Substitutions in an antibody Fv against a helix-turn-helix protein

The target was a helix-turn-helix protein from Paenibacillus algorifonticola, possibly just one domain of it: MHYSLGKCRLKFHLSERGMTQAEFARRMGYDVRLVSFYATGDRTMPQDVMYSVSRFLGCTMEELYEWDIKRD

The starting design was an antibody Fv: VH: QVQLQQSGAEVKKPGESLKISCEASGYSFRSLRIGWVRQMPGKGLEWMGIIYFSDSLTRYSPPFQGQVTITADRSITTAYLEWSSLKASDTAMYYCARYDVSLKYRGLDPWGQGTLVTVSS VL: DIQMTQSPDSLAVSLGERATINCESSQTLYNSDVNKNILAWYQQKPGQPPKLLISWASTRASGVPDRFSGSGSGTSFTLTISSLQAEDVAVYYCQQLRKFPRTFGQGTRLEIK

Folding the sequences together gives this model.
């Protein structure tokens, strides 16, 4: 039984705080286009980005994504 | 669980400064989010604003923007509500309350016991 | 800002009877990210801080008696106390948490008739 990456939850977390992707990018020192790619799932957050984002938002790394069960 | 302990009642004169506190116990600061609510004598609840301890983000209700300052000290898990110059109209009960992100818009729980601020000449 | 209007401003209900309190928002409180209406109900007894009763329009908080129930969706919501008890004398508030500022209704005072 394996778990795989589902939807990125970044949009949810930013909406909860009333924070735009542009404001988030500015505060993190990220390119706003890169933030958009993470939010849409066009780009996956690397582990170090997941950790940094989770500490900024005050959530766990696990809470940044939905997780799907895969069976092989 | 988390308990919120507020500082004691205050009697002040117009023009004086004031900083009241709300100490959260039992949790780390990272997920801590503290909102402030005003209740004027005989009136309803007014949402004033919130602070996110993880990044010190604040959000204020428009009537309070620029009128009060919400801050936090992460090392003692304490939020503050501060006036630089009190007015008689600031006379009210002030509550702090917690919002936990893991509960996804659950509401404010728990609440502090309240701090009564009386401003009179 | 989302305005929250409660009705009635006050009511008196006989012990054991049903009490109904309404809350109306100026905008929908439905959030599709969580598939919930982002509305909470609070009880404030005399001389006490408010206490959370209902989350997401209809979910009772821990320790809240079954006689309390919440319903509604979109812009119209109801708190119902199915059999009023003496200890239910309080002011009741709704609050929307969908958008900042997270506004409260003006409150509804509930008394024993």
């Amino acid at each position: 039984m394996h778990y795989s990456l589902g939807k990125c939850r970044l949009k949810f977390h930013l909406s909860e705080r009333g924070m735009t992707q542009a404001e988030f990018a500015r505060r993190m020192g990220y390119d706003v286009r890169l933030v958009s790619f993470y939010a849409t799932g066009d780009r996956t957050m690397p582990q170090d980005v997941m950790y940094s984002v989770s500490r900024f938002l005050g959530c766990t790394m696990e809470e940044l994504y939905e997780w799907d069960i895969k069976r092989d | 669980q988390v308990q919120l302990q507020q500082s004691g009642a205050e009697v002040k004169k117009p023009g004086e400064s004031l900083k009241i506190s709300c100490e959260a116990s039992g949790y780390s600061f990272r997920s801590l989010r503290i909102g402030w609510v005003r209740q004027m004598p005989g009136k309803g609840l007014e949402w004033m604003g919130i602070i996110y301890f993880s990044d010190s983000l604040t959000r204020y209700s428009p009537p309070f923007q620029g009128q009060v300052t919400i801050t936090a000290d992460r090392s003692i898990t304490t939020a503050y509500l501060e006036w630089s110059s009190l007015k008689a109209s600031d006379t009210a009960m002030y509550y702090c309350a917690r919002y936990d992100v893991s509960l996804k818009y659950r509401g404010l729980d728990p609440w502090g016991q309240g701090t009564l601020v009386t401003v009179s000449s | 800002d989302i305005q929250m209007t409660q009705s009635p401003d006050s009511l008196a209900v006989s012990l054991g009877e049903r009490a109904t309190i309404n809350c109306e928002s100026s905008q929908t409180l439905y959030n599709s990210d969580v598939n919930k209406n982002i509305l909470a109900w609070y009880q404030q007894k005399p001389g006490q801080p408010p206490k959370l009763l209902i989350s997401w329009a209809s979910t009772r908080a821990s320790g809240v008696p079954d006689r309390f129930s919440g319903s509604g969706s979109g812009t119209s919501f109801t708190l119902t106390i199915s059999s009023l008890q003496a200890e239910d004398v309080a002011v009741y508030y709704c609050q929307q948490l969908r958008k900042f500022p997270r506004t409260f209704g003006q409150g509804t005072r509930l008394e024993i008739k």

All structures and binding outcomes described here were computed, and none was measured. Residues are numbered sequentially along each chain, with the antibody's labelled heavy or light.

The starting Fv sat over the target helix carrying Phe12, Glu16 and Arg17. Heavy Arg33 and light Arg102 formed salt bridges with target Glu16, while heavy Tyr52 hydrogen-bonded to it and heavy Tyr99, heavy Tyr105 and light Phe100 lay against it. Heavy Asp55 paired with target Arg17, and heavy Arg59 with target Glu23. Toward the edges, light Val34 touched target Phe12 and heavy Arg30 lay beside target Arg55.

1. The first round put glutamine in place of heavy Arg30, lysine in place of heavy Arg33 and phenylalanine in place of heavy Tyr99, and it ranked far lower. No reliable pose emerged, so the new contacts were unknown. Arg33 in CDR-H1 had held both target Glu16 and the backbone of target Leu57, which lysine may have been unable to match, but the three effects could not be separated.

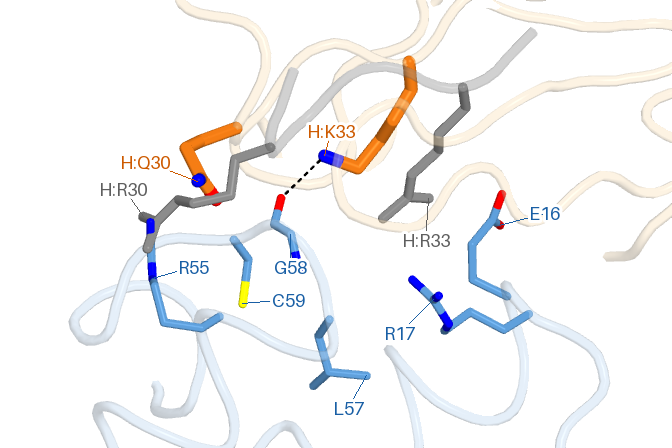
Glutamine in place of heavy Arg30 and lysine in place of heavy Arg33 near target Glu16, Arg17, Arg55 and Leu57, with old side chains gray, new ones orange and target residues blue. Each close-up shows one of several predicted models, with close polar atoms joined by dashes; only those that persist from model to model count as bonds in the text.

2. Tyrosine in place of light Arg102 brought a large predicted loss, and the complex could not be placed with confidence. This CDR-L3 arginine had bound target Glu16 through both its carboxylate and its backbone. Tyrosine cannot form a salt bridge, so the missing charge was a likely cause.

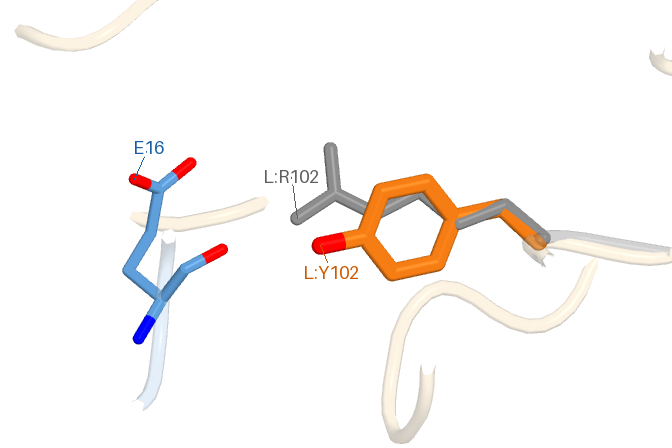
Tyrosine in place of light Arg102 near target Glu16, with the variant laid onto the earlier design's pose.

3. This round combined glutamate in place of heavy Leu57, methionine in place of heavy Tyr99, phenylalanine in place of light Asp33 and lysine in place of light Phe100. It came out far behind in the prediction, with an uncertain pose. Leu57 and Phe100 had both rested against target Arg17, and turning those nonpolar contacts into charges may have been costly.

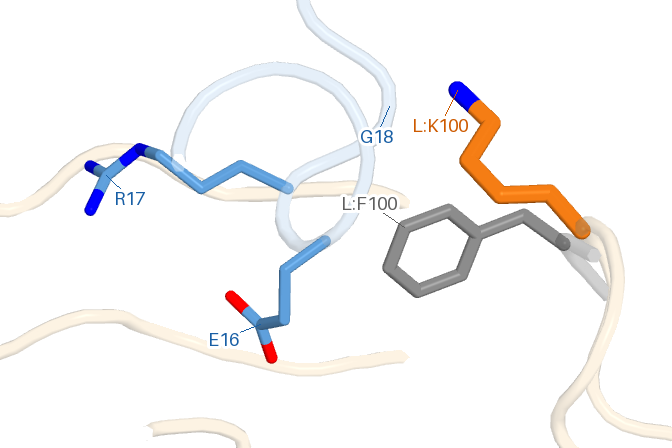
Lysine in place of light Phe100 near target Glu16, Arg17 and Gly18, overlaid on the earlier design's pose.

4. Glutamate in place of heavy Arg30, isoleucine in place of heavy Arg33 and phenylalanine in place of heavy Asp55 were together predicted to be very damaging. No dependable pose was found. Glutamate might have suited the nearby target Arg55, but the other substitutions removed the charges that had paired with target Glu16 and Arg17.

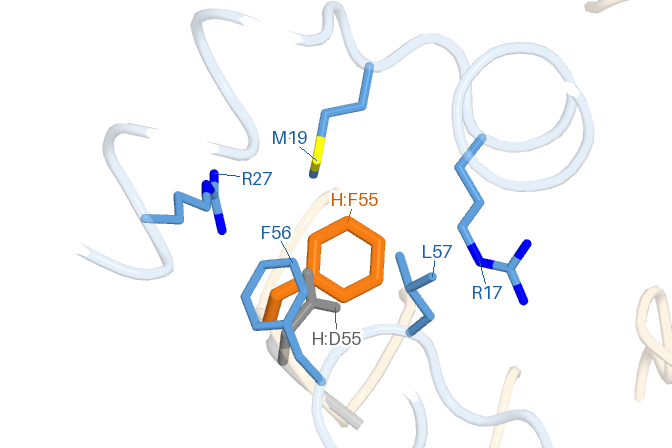
Phenylalanine in place of heavy Asp55, with target Arg17, Met19, Arg27 and Phe56.

5. With histidine in place of heavy Arg30, phenylalanine in place of heavy Leu57, methionine in place of heavy Arg59 and isoleucine in place of light Phe100, the design ranked far lower. Its placement was also unresolved. One plausible cost lay in CDR-H2, where Arg59 had bound target Glu23 and the backbone of target Arg17 and Gly18, polar work that methionine cannot do.

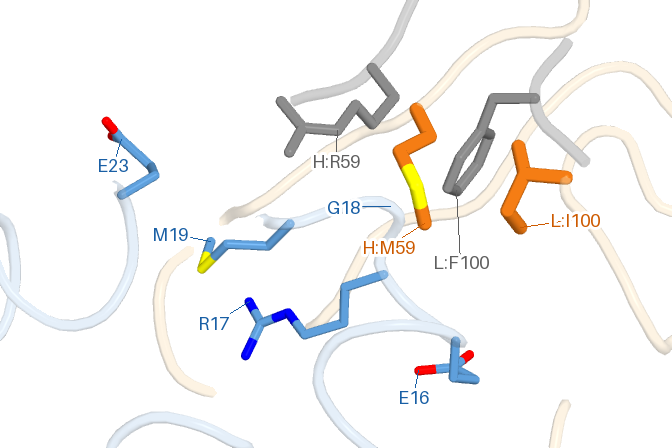
Methionine in place of heavy Arg59 and isoleucine in place of light Phe100, with target Glu16, Arg17, Gly18 and Glu23.

6. Arginine in place of heavy Ser31, phenylalanine in place of heavy Tyr105 and leucine in place of light Phe100 came out ahead in the prediction and became the running best. Ser31 had only grazed target Gly58, whereas the longer, positive arginine reached a salt bridge with target Glu63. Phe105 kept the contacts with target Phe12 and Glu16. Leu100 retained target Arg17 but drew back from Glu16 and Gly18, and light Asp33 settled against target Phe12. The new charge pair may have helped, though it was not tested alone.

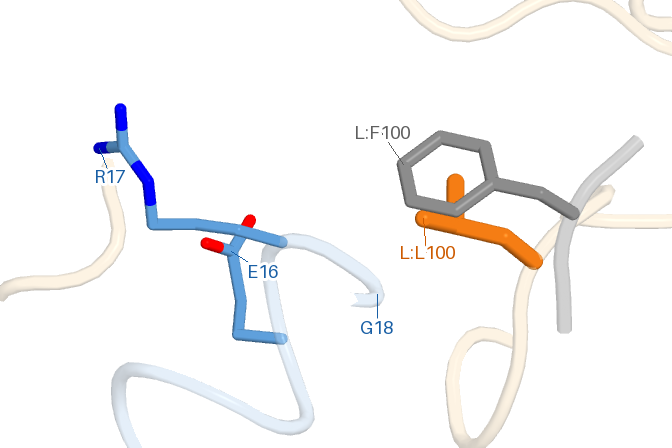
Leucine in place of light Phe100, with target Glu16, Arg17 and Gly18.

7. Isoleucine in place of heavy Val101, leucine in place of light Ser32, histidine in place of light Asp33 and arginine in place of light Leu100 gave a predicted loss. Ile101 gave up the valine's contacts with target Phe12 and Glu16, and Leu32 found no lasting partner. His33 still touched target Phe12 but lacked the aspartate's salt bridge to target Lys7. Arg100 stayed against target Arg17, bringing like charges together. A new hydrogen bond from heavy Arg30 to the backbone of target Cys59 evidently did not compensate.

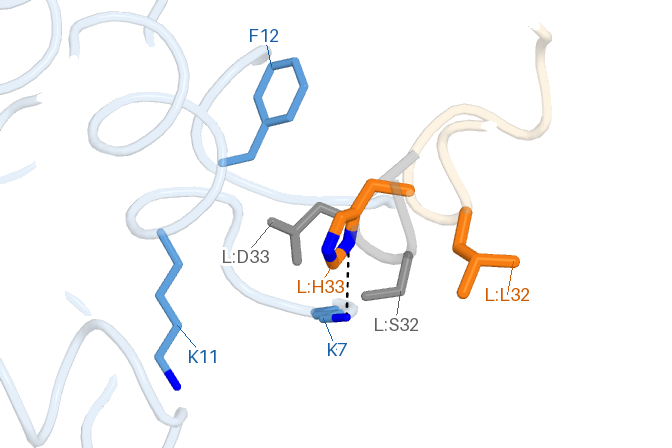
Histidine in place of light Asp33 and leucine in place of light Ser32, with target Lys7, Lys11 and Phe12.

8. Lysine in place of heavy Tyr99 was predicted to be advantageous and was carried forward. The CDR-H3 tyrosine had simply leaned on target Glu16, while lysine formed a salt bridge with it. The surroundings shifted too: heavy Arg106 also paired with Glu16, heavy Arg33 lost its salt bridge to it, and heavy Tyr52 let go of its side chain. Light Ser32 gained a backbone hydrogen bond to target Lys7. As the only substitution, the lysine earned the credit, probably by matching the glutamate's charge.

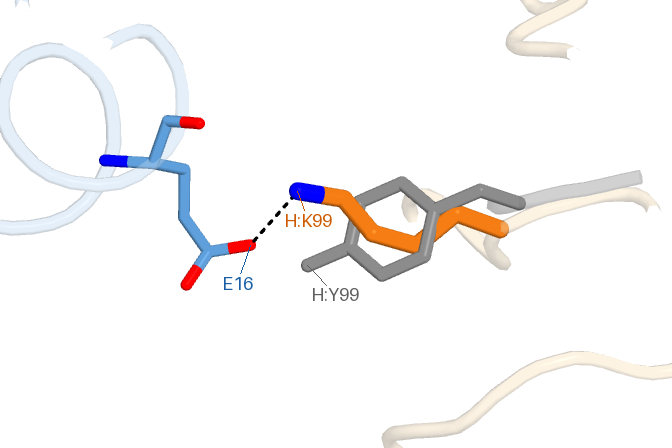
Lysine in place of heavy Tyr99, with target Glu16.

9. The next round put lysine in place of heavy Arg33, asparagine in place of heavy Arg59, threonine in place of heavy Ser102 and proline in place of heavy Leu103. It ranked far lower. The arginines had hydrogen-bonded to the target backbone, Arg33 at Leu57 and Arg59 at Arg17 and Gly18, and their shorter replacements only brushed the surface. Pro103 left target Arg9 and Phe12, while Thr102 stayed marginal beside target Glu63. The lost backbone bonds were a reasonable suspect.

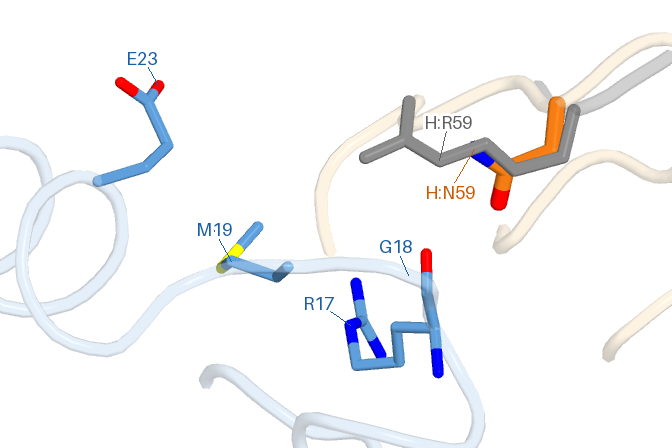
Asparagine in place of heavy Arg59, with target Arg17, Gly18, Met19 and Glu23.

10. Aspartate in place of light Leu100 caused a large predicted loss. The leucine had been in only light contact with target Glu16, Arg17 and Gly18, and the aspartate grazed Glu16 without pairing with Arg17. Light Arg102 also lost its salt bridge to Glu16. The added carboxylate probably repelled the glutamate or competed for the arginine.

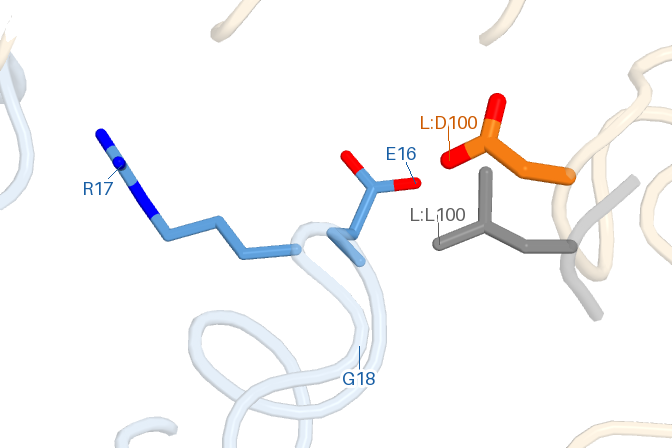
Aspartate in place of light Leu100, with target Glu16, Arg17 and Gly18.

11. Serine in place of heavy Arg31, arginine in place of heavy Tyr52, tyrosine in place of heavy Leu57 and lysine in place of heavy Arg106 came out far behind in the prediction. The pose was too uncertain to read. Serine could not have kept the salt bridge to target Glu63. Tyr52 and Leu57 had both lain against target Arg17, where an added positive charge or a bulkier ring may have fitted poorly.

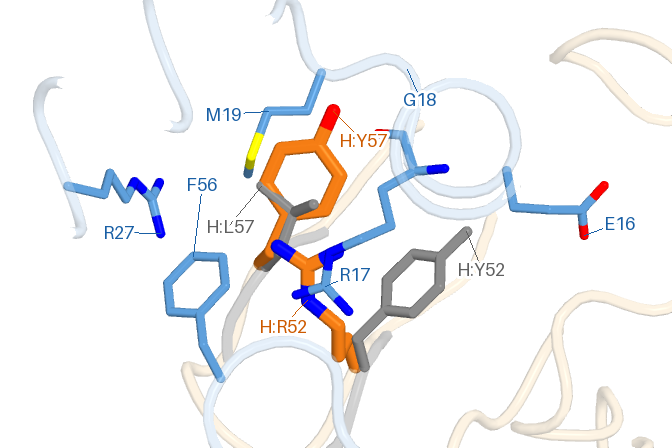
Arginine in place of heavy Tyr52 and tyrosine in place of heavy Leu57 near target Glu16, Arg17 and Phe56, laid onto the earlier design's pose.

12. Tyrosine in place of heavy Arg30, threonine in place of heavy Ser102 and isoleucine in place of heavy Leu103 ranked lower. Tyr30 covered target Arg55 and Gly58 without the old charge repulsion, Thr102 reached target Phe12, His13 and Glu16, and Ile103 traded target Phe12 for Glu63. Heavy Arg33 and Tyr52 regained their bonds to the Glu16 side chain, but heavy Arg106 lost its own, and light Ser32 released target Lys7. With gains and losses mixed, the contacts offered no clear explanation.

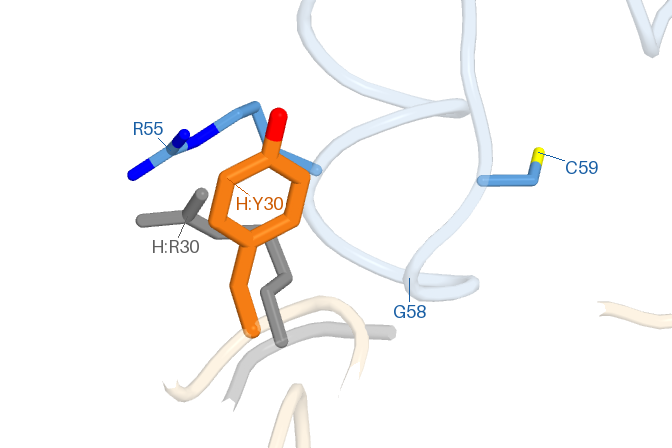
Tyrosine in place of heavy Arg30, with target Arg55, Gly58 and Cys59.

13. Tyrosine in place of heavy Arg30, leucine in place of heavy Phe105, histidine in place of heavy Arg106 and aspartate in place of light Asn35 produced a predicted gain and became the running best. Tyr30 again lay against target Arg55 and Gly58. Position 105, by now, held no stable contact with either side chain. His106 hydrogen-bonded to target Glu16, replacing the arginine's salt bridge and its contact with target Phe12. In CDR-L1, where Asn35 had been unengaged, Asp35 paired with target Lys7, though it also sat near the like-charged target Glu66. Better charge matching at both edges may have helped, but the tyrosine had also appeared in a lower-ranked variant.

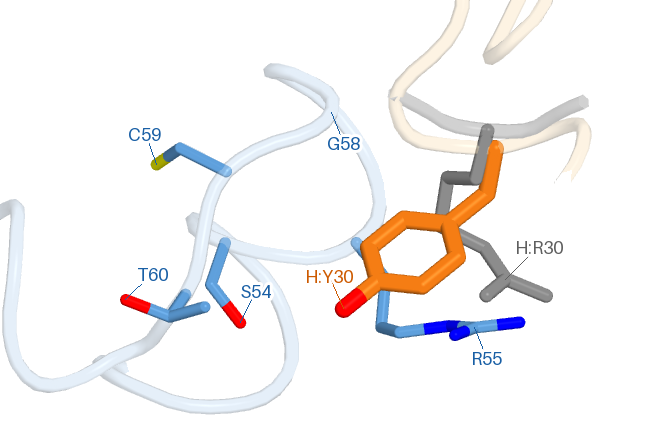
Tyrosine in place of heavy Arg30, with target Ser54, Arg55, Gly58 and Thr60.

14. Threonine in place of heavy Tyr30, serine in place of heavy Lys99 and isoleucine in place of light Asp33 were predicted to be very damaging. Thr30 kept target Arg55 but lost Gly58, and Ile33 moved from target Lys11 to Phe12. Ser99, short and neutral, lost the salt bridge to target Glu16, and heavy His106 came away from that residue too. Heavy Arg33 and Tyr52 bonded to it again, which apparently did not replace the CDR-H3 contacts.

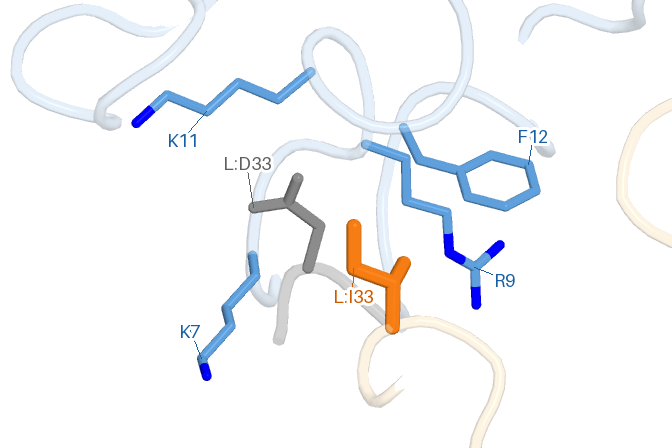
Isoleucine in place of light Asp33, with target Lys7, Arg9, Lys11 and Phe12.

15. A design with histidine in place of heavy Arg31, asparagine in place of heavy Lys99, tryptophan in place of heavy His106 and glutamate in place of light Asp33 came out behind in the prediction. His31 rested on target Cys59 instead of pairing with Glu63, and Asn99 lost target Glu16. Trp106 covered target Phe12 and Glu16 but dropped the hydrogen bond. Glu33 kept target Lys11 and added Phe12 and a backbone hydrogen bond to Lys7. Heavy Arg33 and Tyr52 again took up Glu16, yet the surrendered salt bridges seemed to matter more.

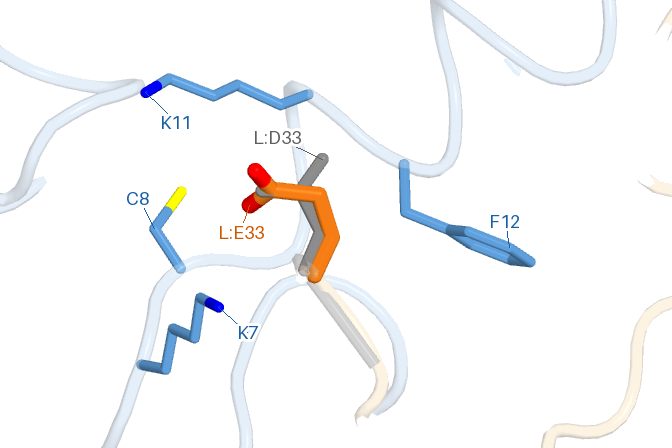
Glutamate in place of light Asp33, with target Lys7, Lys11 and Phe12.

16. Proline in place of heavy Leu103 was predicted to be tolerated, ranking about level with the running best, which stayed unchanged. The leucine's contacts with target Arg9 and Phe12 gave way to a faint touch on target Glu63. They therefore seemed dispensable, suggesting that the loss in round 9 came mainly from the other substitutions.

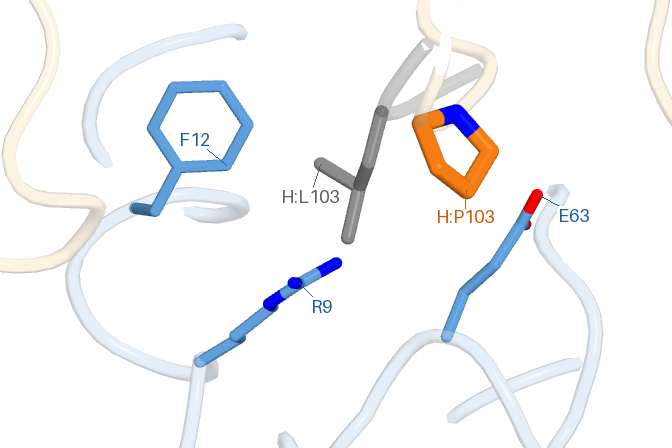
Proline in place of heavy Leu103, with target Arg9, Phe12 and Glu63.

17. Phenylalanine in place of heavy Arg33, tyrosine in place of heavy Asp55, glutamine in place of light Leu100 and tyrosine in place of light Arg102 ranked far lower. Phe33 touched target Arg17 and Gly58 but lost the backbone bond to target Leu57. Tyr55 lay against target Met19 and Phe56, giving up salt bridges to Arg17 and Arg27. Tyr102 kept the backbone bond to target Glu16 without the salt bridge, and both Gln100 and heavy Leu57 slipped from Arg17. Aromatic contact appeared to be a poor substitute for charge pairing here.

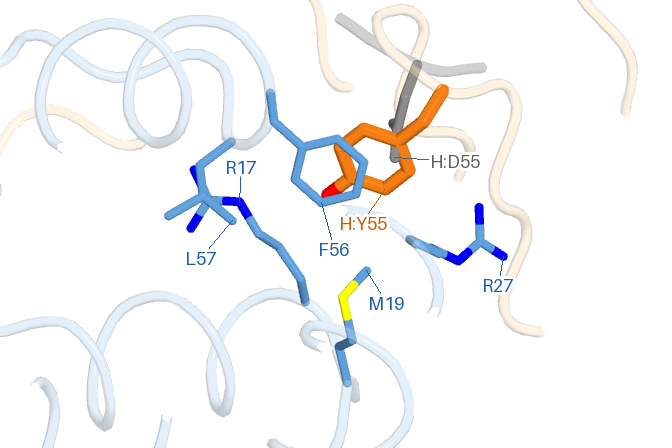
Tyrosine in place of heavy Asp55, with target Arg17, Met19, Arg27 and Phe56.

The overall best was the design from round 13, which ranked far higher than the start and had a confidently predicted interface. It carried heavy Tyr30, Arg31, Lys99, Leu105 and His106, plus light Asp35 and Leu100: VH: QVQLQQSGAEVKKPGESLKISCEASGYSFYRLRIGWVRQMPGKGLEWMGIIYFSDSLTRYSPPFQGQVTITADRSITTAYLEWSSLKASDTAMYYCARKDVSLKLHGLDPWGQGTLVTVSS VL: DIQMTQSPDSLAVSLGERATINCESSQTLYNSDVDKNILAWYQQKPGQPPKLLISWASTRASGVPDRFSGSGSGTSFTLTISSLQAEDVAVYYCQQLRKLPRTFGQGTRLEIK

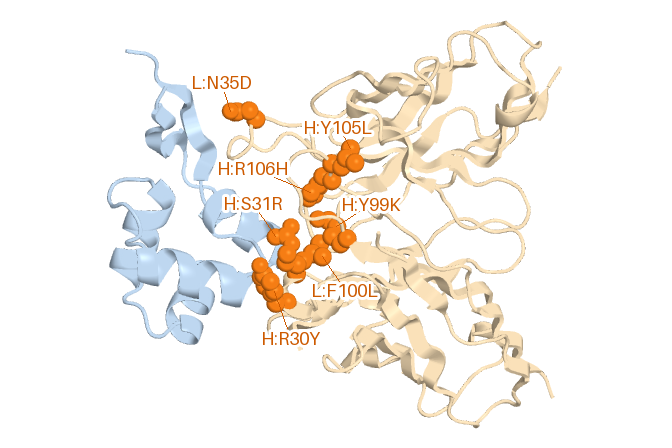
The final complex, with the target pale blue, the binder pale orange and the side chains that differ from the start as orange spheres.

Above all, the predictions favored positive partners for target Glu16. Lysine at heavy 99 and arginine at light 102 were each supported by a single substitution, and heavy His106 added a hydrogen bond. Around target Arg17, the favored designs kept aspartate at heavy 55, which also paired with Arg27, tyrosine at heavy 52, leucine at heavy 57 and a nonpolar residue at light 100. They also kept arginines at heavy 33 and 59 to bond with the target backbone, although these and the CDR-H2 residues were only ever changed in combinations.

At the edges, with less certain individual credit, the predictions favored arginine at heavy 31 for target Glu63, aspartate at light 35 for target Lys7 and a neutral ring at heavy 30 beside target Arg55. Heavy 103 had room for variation. They argued against an acid at light 100, next to target Glu16, and against trading the central salt bridges for aromatic or short neutral side chains.